# Designing a nanobody against a nitrite reductase small subunit

The target is the nitrite reductase (NADH) small subunit from Actinomycetota.

Target sequence: MTAIADPTWTLVGRVEDVPMLEGRTTAVDGRRIAIFRLPDGLAAIDAHCPHAAGPLADGIVADSCVTCPLHGRRFDLTTGLALNGDEAVAVHEIREEDGALWVRLA

Starting nanobody, numbered sequentially along the chain: QVQLVETGGGLVQAGGSLRLSCAASGNIFIFNVLGWYRQAPGKQRELVAAITSDGRTRYADSVQGRFTISRDNAKNAVYLQMNSLTPEDTAVYFCNALISFGSSPGGVEQYWGQGTQVTVSS

Here is the predicted structure of the unmutated complex.
Amino acid sequence: MTAIADPTWTLVGRVEDVPMLEGRTTAVDGRRIAIFRLPDGLAAIDAHCPHAAGPLADGIVADSCVTCPLHGRRFDLTTGLALNGDEAVAVHEIREEDGALWVRLA
Amino acid sequence: QVQLVETGGGLVQAGGSLRLSCAASGNIFIFNVLGWYRQAPGKQRELVAAITSDGRTRYADSVQGRFTISRDNAKNAVYLQMNSLTPEDTAVYFCNALISFGSSPGGVEQYWGQGTQVTVSS
């Protein structure tokens, strides 16, 4: 089933709008989402760090993790888990279909 | 209510192996992420391994190649096989489960076990 045929998927942009190893913020049903382009795929997470609401789309991306720019909290982009401590962010489903990016909230 | 119970910890000599198990209780089996953290005295809790509902795995650099996480959805359990243990692996190991509740802001919930001690002697 394609994302176009399933109304739980939201069109959020095009793949070329997200440079490699960078993040971009979007909104799905009023929820702020950070989208990342990685060498082996795409990731979508809640846009703000739970510690101090840091903007994760502006964070440094390395090793499939993002580092929040405010206090350096690191989150794994596959799982949403903090590498240290006990915080987490939601990870959402993301697909590319014909250059279009689709997100489904988890 | 979800409760997580770890088993399999203990004392082992360097170079040895242990297998940790974590069983969930209750009626909830829809964990988005299952993982293991560890905490040594005086240190921050650190992520060791995690597995997603679709089977993708992630490991801390310090355990890559030595530890293997797996899950058994029918048993609602997660396992950590720990090989080639060193004294630096000594810690309390905690099972962690994460559930995402969809569109609500801050819509994650985490559950933690009480922990199981792993002690690796030289």

Every structure and every effect on binding described here is a computational prediction, not a measurement.

1. The R58N/G102P/S103G variant's affinity is estimated to be far lower than that of the starting design, which remains the current lead. In CDR2, N58 hydrogen-bonds to target D76 but cannot replace the arginine's salt bridge. In CDR3, P102 rests against target L105 and A106, giving up the glycine's backbone hydrogen bonds to target R31 and A106. Either loss could matter, while position 103 stays peripheral.

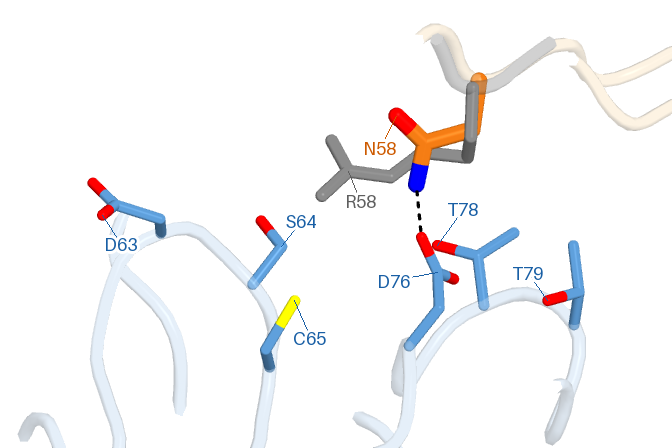
R58N near target D63, D76 and T78, with the old side chain gray, the new one orange and target residues blue. Each close-up shows one of several predicted models, with close polar atoms joined by dashes; some don't hold up in repeat predictions, and the text doesn't count them.

2. With T52V/G106D/Q110S in place, the binder is predicted to underperform the current lead by a wide margin. No reliable binding pose emerges, so the new contacts are unknown. Serine may be too short to reach the backbone of target D86 as Q110 does, but the other edits could equally be responsible.

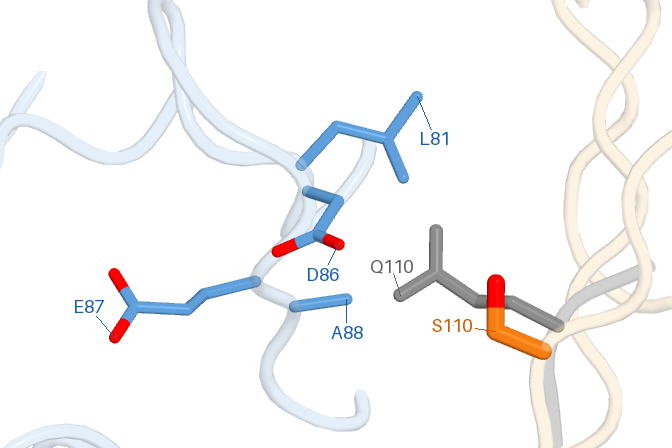
Q110S with target L81, D86, E87 and A88.

3. With R58Y/S100F/G106Y in place, the modelled binder appears to outbind the current lead, and it becomes the new one. Y58 trades the salt bridge for packing against target D76 and L83. F100 lies against target A90, V91 and A106, a patch the serine hardly reaches, while Y106 finds no stable partner. Binder L98 also gains contact with target L81 and A88, and the binder's F101 backbone bonds to target R31. Added nonpolar packing plausibly explains the gain, though no edit is tested alone.

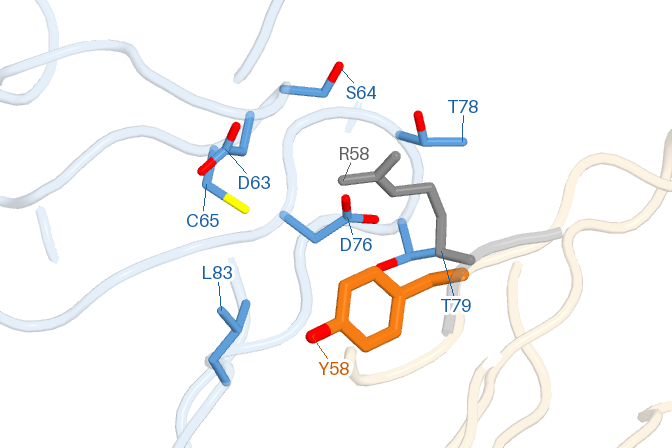
R58Y with target D63, D76, T78 and L83.

4. The V33I/Y58L/G102M variant's affinity is estimated to be far below that of the current lead. I33 keeps the valine's partners, L58 adds target T79 and L81, and M102 lies against target R31 and H92. However, binder Y37 and R45 shift to target D86, losing their hydrogen bonds to the backbone of target A82 and G85, and Y37 leaves target L81. This framework disturbance may outweigh the added packing.

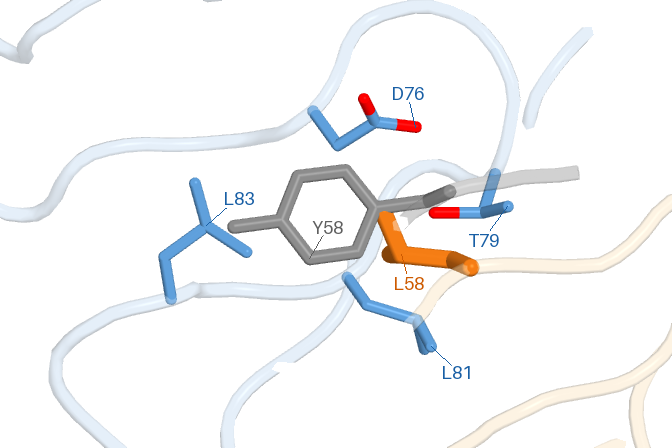
Y58L with target D76, T79, L81 and L83.

5. With G107E in place, the binder is predicted to match the current lead, and the edit is not kept. The glycine only grazes target R31, D46 and A90, and the glutamate makes no lasting contact. Placing an acid near the target's arginine does not guarantee a salt bridge.

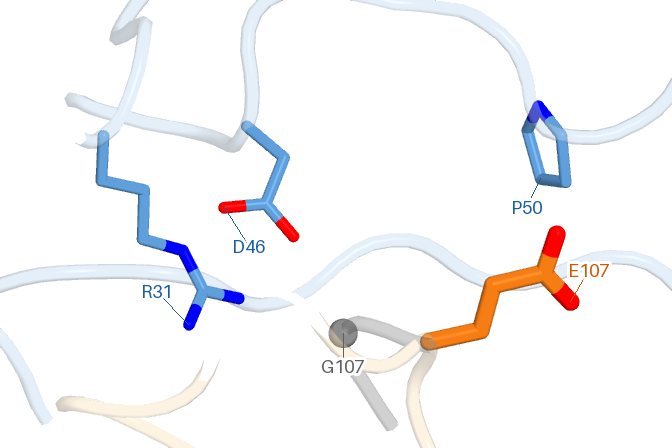
G107E with target R31, D46 and P50.

6. With L98F/F100L/S104R in place, the modelled binder appears to fall far short of the current lead. It docks differently, with F98 on target T10 and V12 and L100 on target D17 and T26, while position 104 loses its backbone bond to target R31. Reshaping L98 and F100 together may spoil their fit at the original site, even though both positions stay hydrophobic.

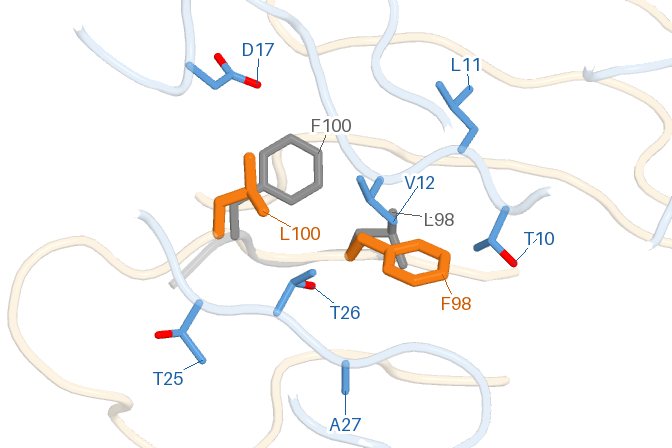
L98F and F100L near target T10, V12, D17 and T26, with the earlier binder superimposed on the variant's pose.

7. The R56K/S104G/Q110H variant's affinity is estimated to be much lower than that of the current lead. In the lead, R56 rests on target T78, the S104 backbone bonds to target R31, and Q110 bonds to the backbone of target D86. The variant cannot be placed with confidence, so which of these interactions suffers is unclear.

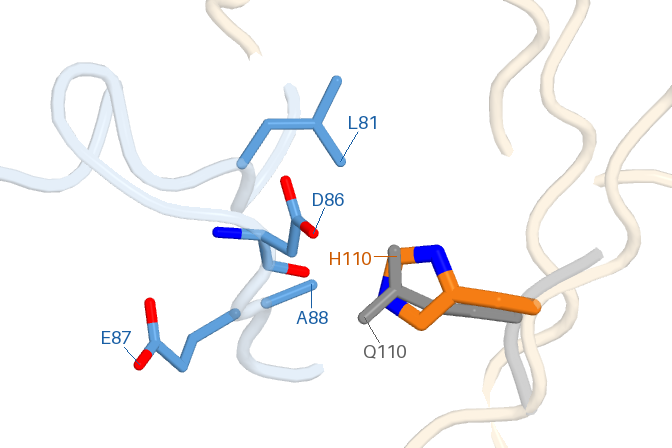
Q110H with target L81, D86, E87 and A88.

8. With F101L in place, the binder is predicted to outperform the current lead, and the edit is carried forward. Both residues bond to target R31 through the backbone, and neighboring binder G102 loses its own bond to that arginine. The contacts do not explain the gain; leucine may simply suit the loop's shape better.

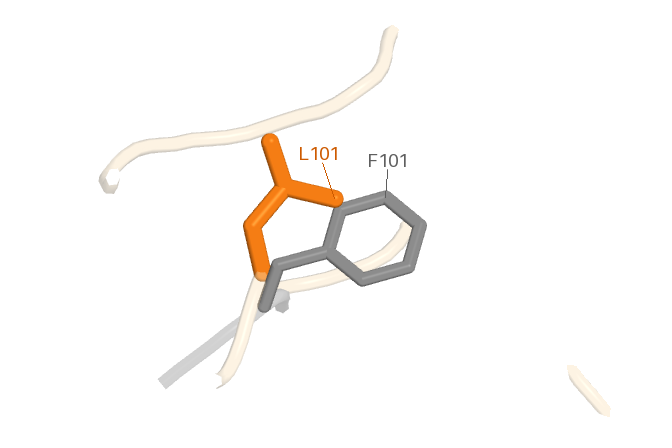
F101L, with no target residue close enough to be drawn.

9. With V33T/I99R/S104R in place, the modelled binder appears to match the current lead, which is retained. Threonine, similar in shape to valine, preserves the packing on target T79 and L81 and adds a hydrogen bond to the T79 backbone. That bond may only repay the cost of removing water from the hydroxyl. Neither arginine engages the target firmly.

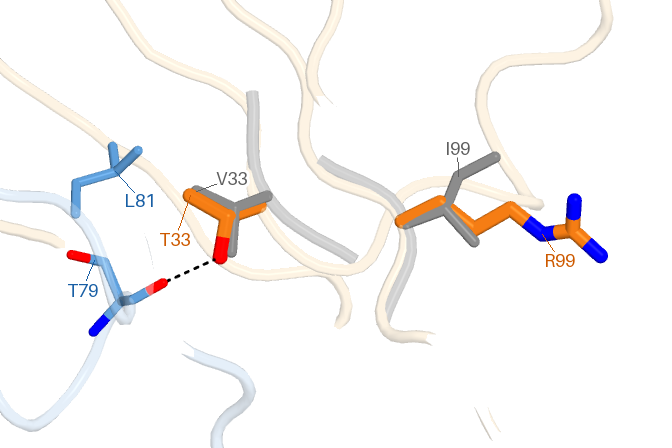
V33T and I99R with target T79 and L81.

10. The V33T/G102R/Q110K variant's affinity is estimated to be close to that of the current lead, and its edits are dropped. T33 again bonds to target T79, R102 merely brushes target R31 and A106, and K110 preserves the bond to the backbone of target D86. A long hydrogen-bond donor other than glutamine thus seems acceptable at 110.

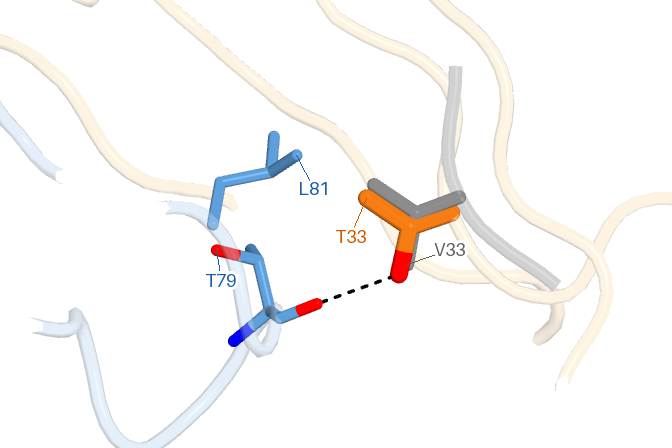
V33T with target T79 and L81.

11. With N96F in place, the binder is predicted to underperform the current lead. Phenylalanine presses against target L81, which the asparagine scarcely reaches, but binder Y37 loses its contact with that same leucine. The ring probably competes for space that is already well used.

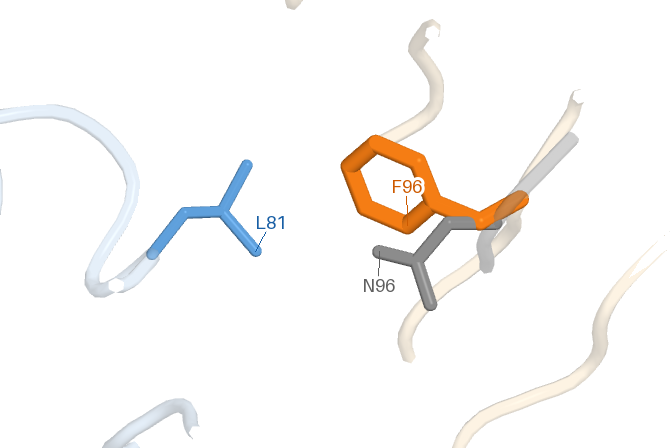
N96F with target L81.

12. With L34V/G102R/S104R in place, the modelled binder appears to outbind the current lead, and all three edits are carried forward. R102 now packs against target A106 and hydrogen-bonds to its backbone. R104 only skims target G30, and position 34 has no steady contact before or after. The R102 interaction is a plausible cause, but each arginine has already appeared in a variant with no gain, so the benefit may depend on the combination or on an indirect effect of V34.

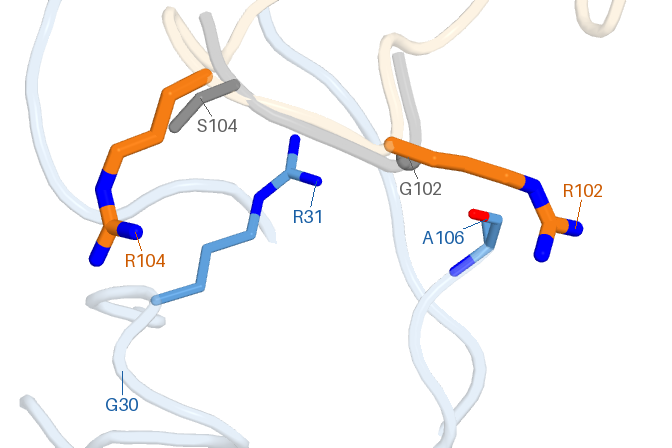
G102R and S104R with target G30, R31 and A106.

13. The T57I/Y106L/Q110N variant's affinity is estimated to be lower than that of the current lead. Binder Y106 by now leans on target R31, and leucine does likewise, while N110 retains the bond to target D86. Position 57 stays off the target, yet its neighbor Y58 loses contact with target L83, suggesting a costly shift in CDR2.

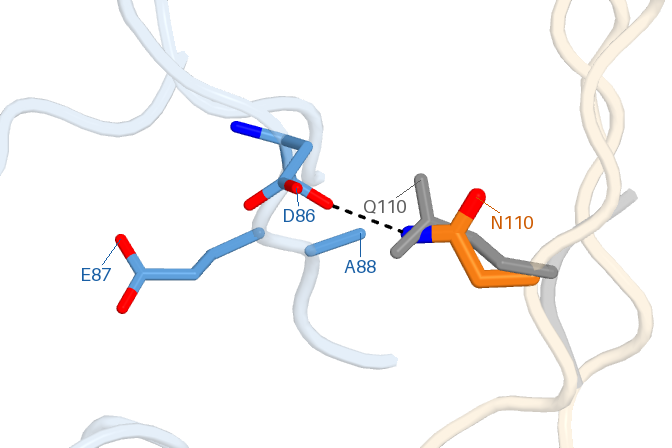
Q110N with target D86, E87 and A88.

14. With N96Q/Y106D/V108I in place, the binder is expected to underperform the current lead. Q96 remains at the fringe of target L81, and I108 keeps the valine's contacts with target A88, V89 and A90. D106 gives up the packing on target R31 and sits near target D46, so lost packing and charge repulsion are both possible causes.

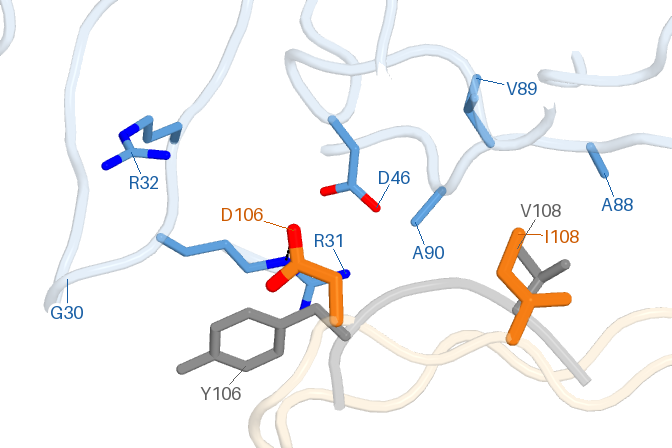
V108I and Y106D with target R31, D46, A88, V89 and A90.

15. With F100W in place, the modelled binder appears to bind less well than the current lead. Tryptophan covers the same target residues, A90, V91 and A106, but binder L98 comes away from target A88. The larger ring seems to disturb nearby packing without finding a new partner.

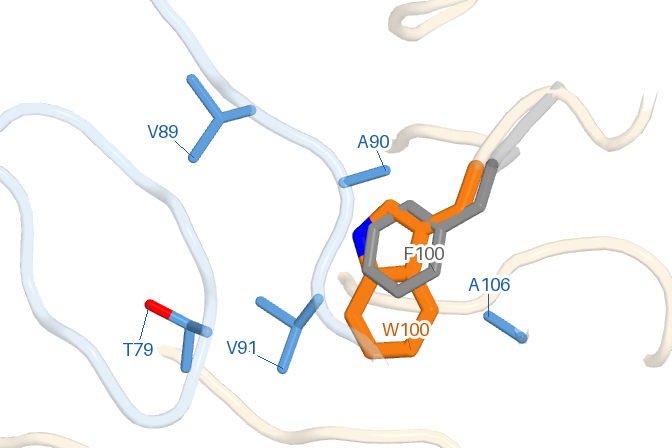
F100W with target V89, A90, V91 and A106.

16. The A50I/L101T/R102T variant's affinity is estimated to be far lower than that of the current lead. There is no dependable pose to inspect. Isoleucine may crowd target T79 where the small A50 fits, and T102 may lose the arginine's hold on target A106, but both ideas are conjecture.

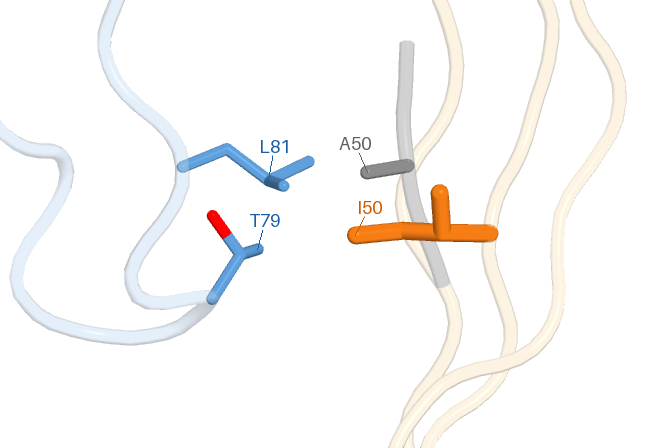
A50I with target T79 and L81.

17. With T52Q/L101V/Y106F in place, the binder is predicted to underperform the current lead. Q52 stays on target T79 but exchanges packing against target T78 for a hydrogen bond to its backbone. V101 and F106 maintain the existing interactions with target R31. These modest differences do not single out a cause.

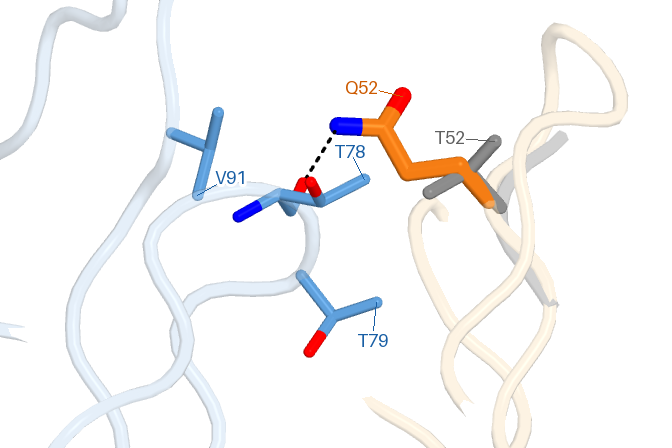
T52Q with target T78, T79 and V91.

18. With Y58G/V108G/Q110M in place, the modelled binder appears much weaker than the current lead. The glycines remove packing against target D76 and L83 and against target A88 to A90, while M110 touches target D86 without the hydrogen bond. Binder R56 and L98 also leave target T78 and L81, respectively. Binder R45 swaps its backbone bond to target G85 for a salt bridge with D86, and binder Y106 reaches target H48 and P50, but these additions evidently do not compensate.

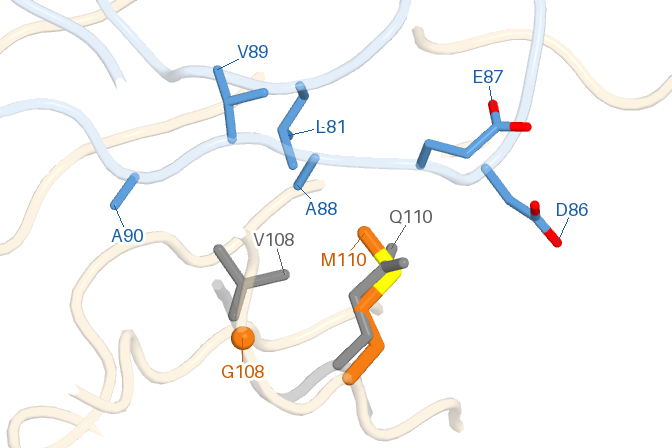
Q110M and V108G with target D86, A88, V89 and A90.

19. The L98S variant's affinity is estimated to be far below that of the current lead. Leucine spans target L81 and A88, whereas the serine variant adopts another pose, with S98 loosely beside target L11 and V12. Because this edit stands alone, it suggests that L98 is a hydrophobic anchor for the pose.

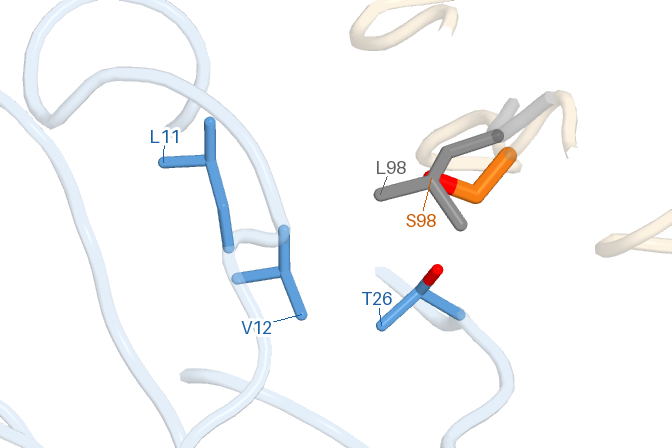
L98S near target L11, V12 and T26, with the earlier binder superimposed on the variant's pose.

The best design is variant 12, which carries L34V/R58Y/S100F/F101L/G102R/S104R/G106Y relative to the start. It is predicted to bind far better than the starting design, through a confidently modelled interface.

Final sequence: QVQLVETGGGLVQAGGSLRLSCAASGNIFIFNVVGWYRQAPGKQRELVAAITSDGRTYYADSVQGRFTISRDNAKNAVYLQMNSLTPEDTAVYFCNALIFLRSRPYGVEQYWGQGTQVTVSS

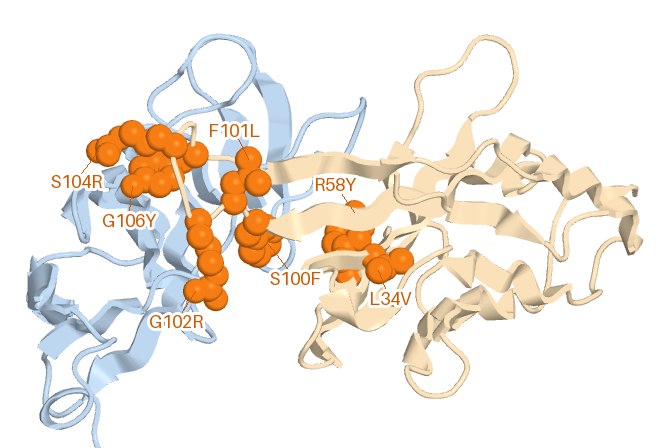
The whole final complex, with the target pale blue, the binder pale orange and side chains that differ from the start as orange spheres.

The predictions favor a binder that covers the target's nonpolar L81, L83 and A88 to V91 with closely fitting hydrophobic side chains. The clearest preferences are leucine at binder position 98, phenylalanine over tryptophan at 100, and leucine over phenylalanine at 101, although that residue contacts the target through its backbone. Binder V33, Y37, L47 and V108 complete the packing, while Y37, R45 and L47 hydrogen-bond to the target's backbone.

Less certainly, since these edits come in groups, the predictions favor tyrosine at binder position 58 against target D76 and L83, a small residue at 50, arginine at 102 against target A106, tyrosine at 106 against target R31, and a long donor at 110 for the backbone of target D86. They disfavor stripping away the packing side chains, adding bulk at 96 or 100, and gaining new contacts at the expense of those the framework already makes.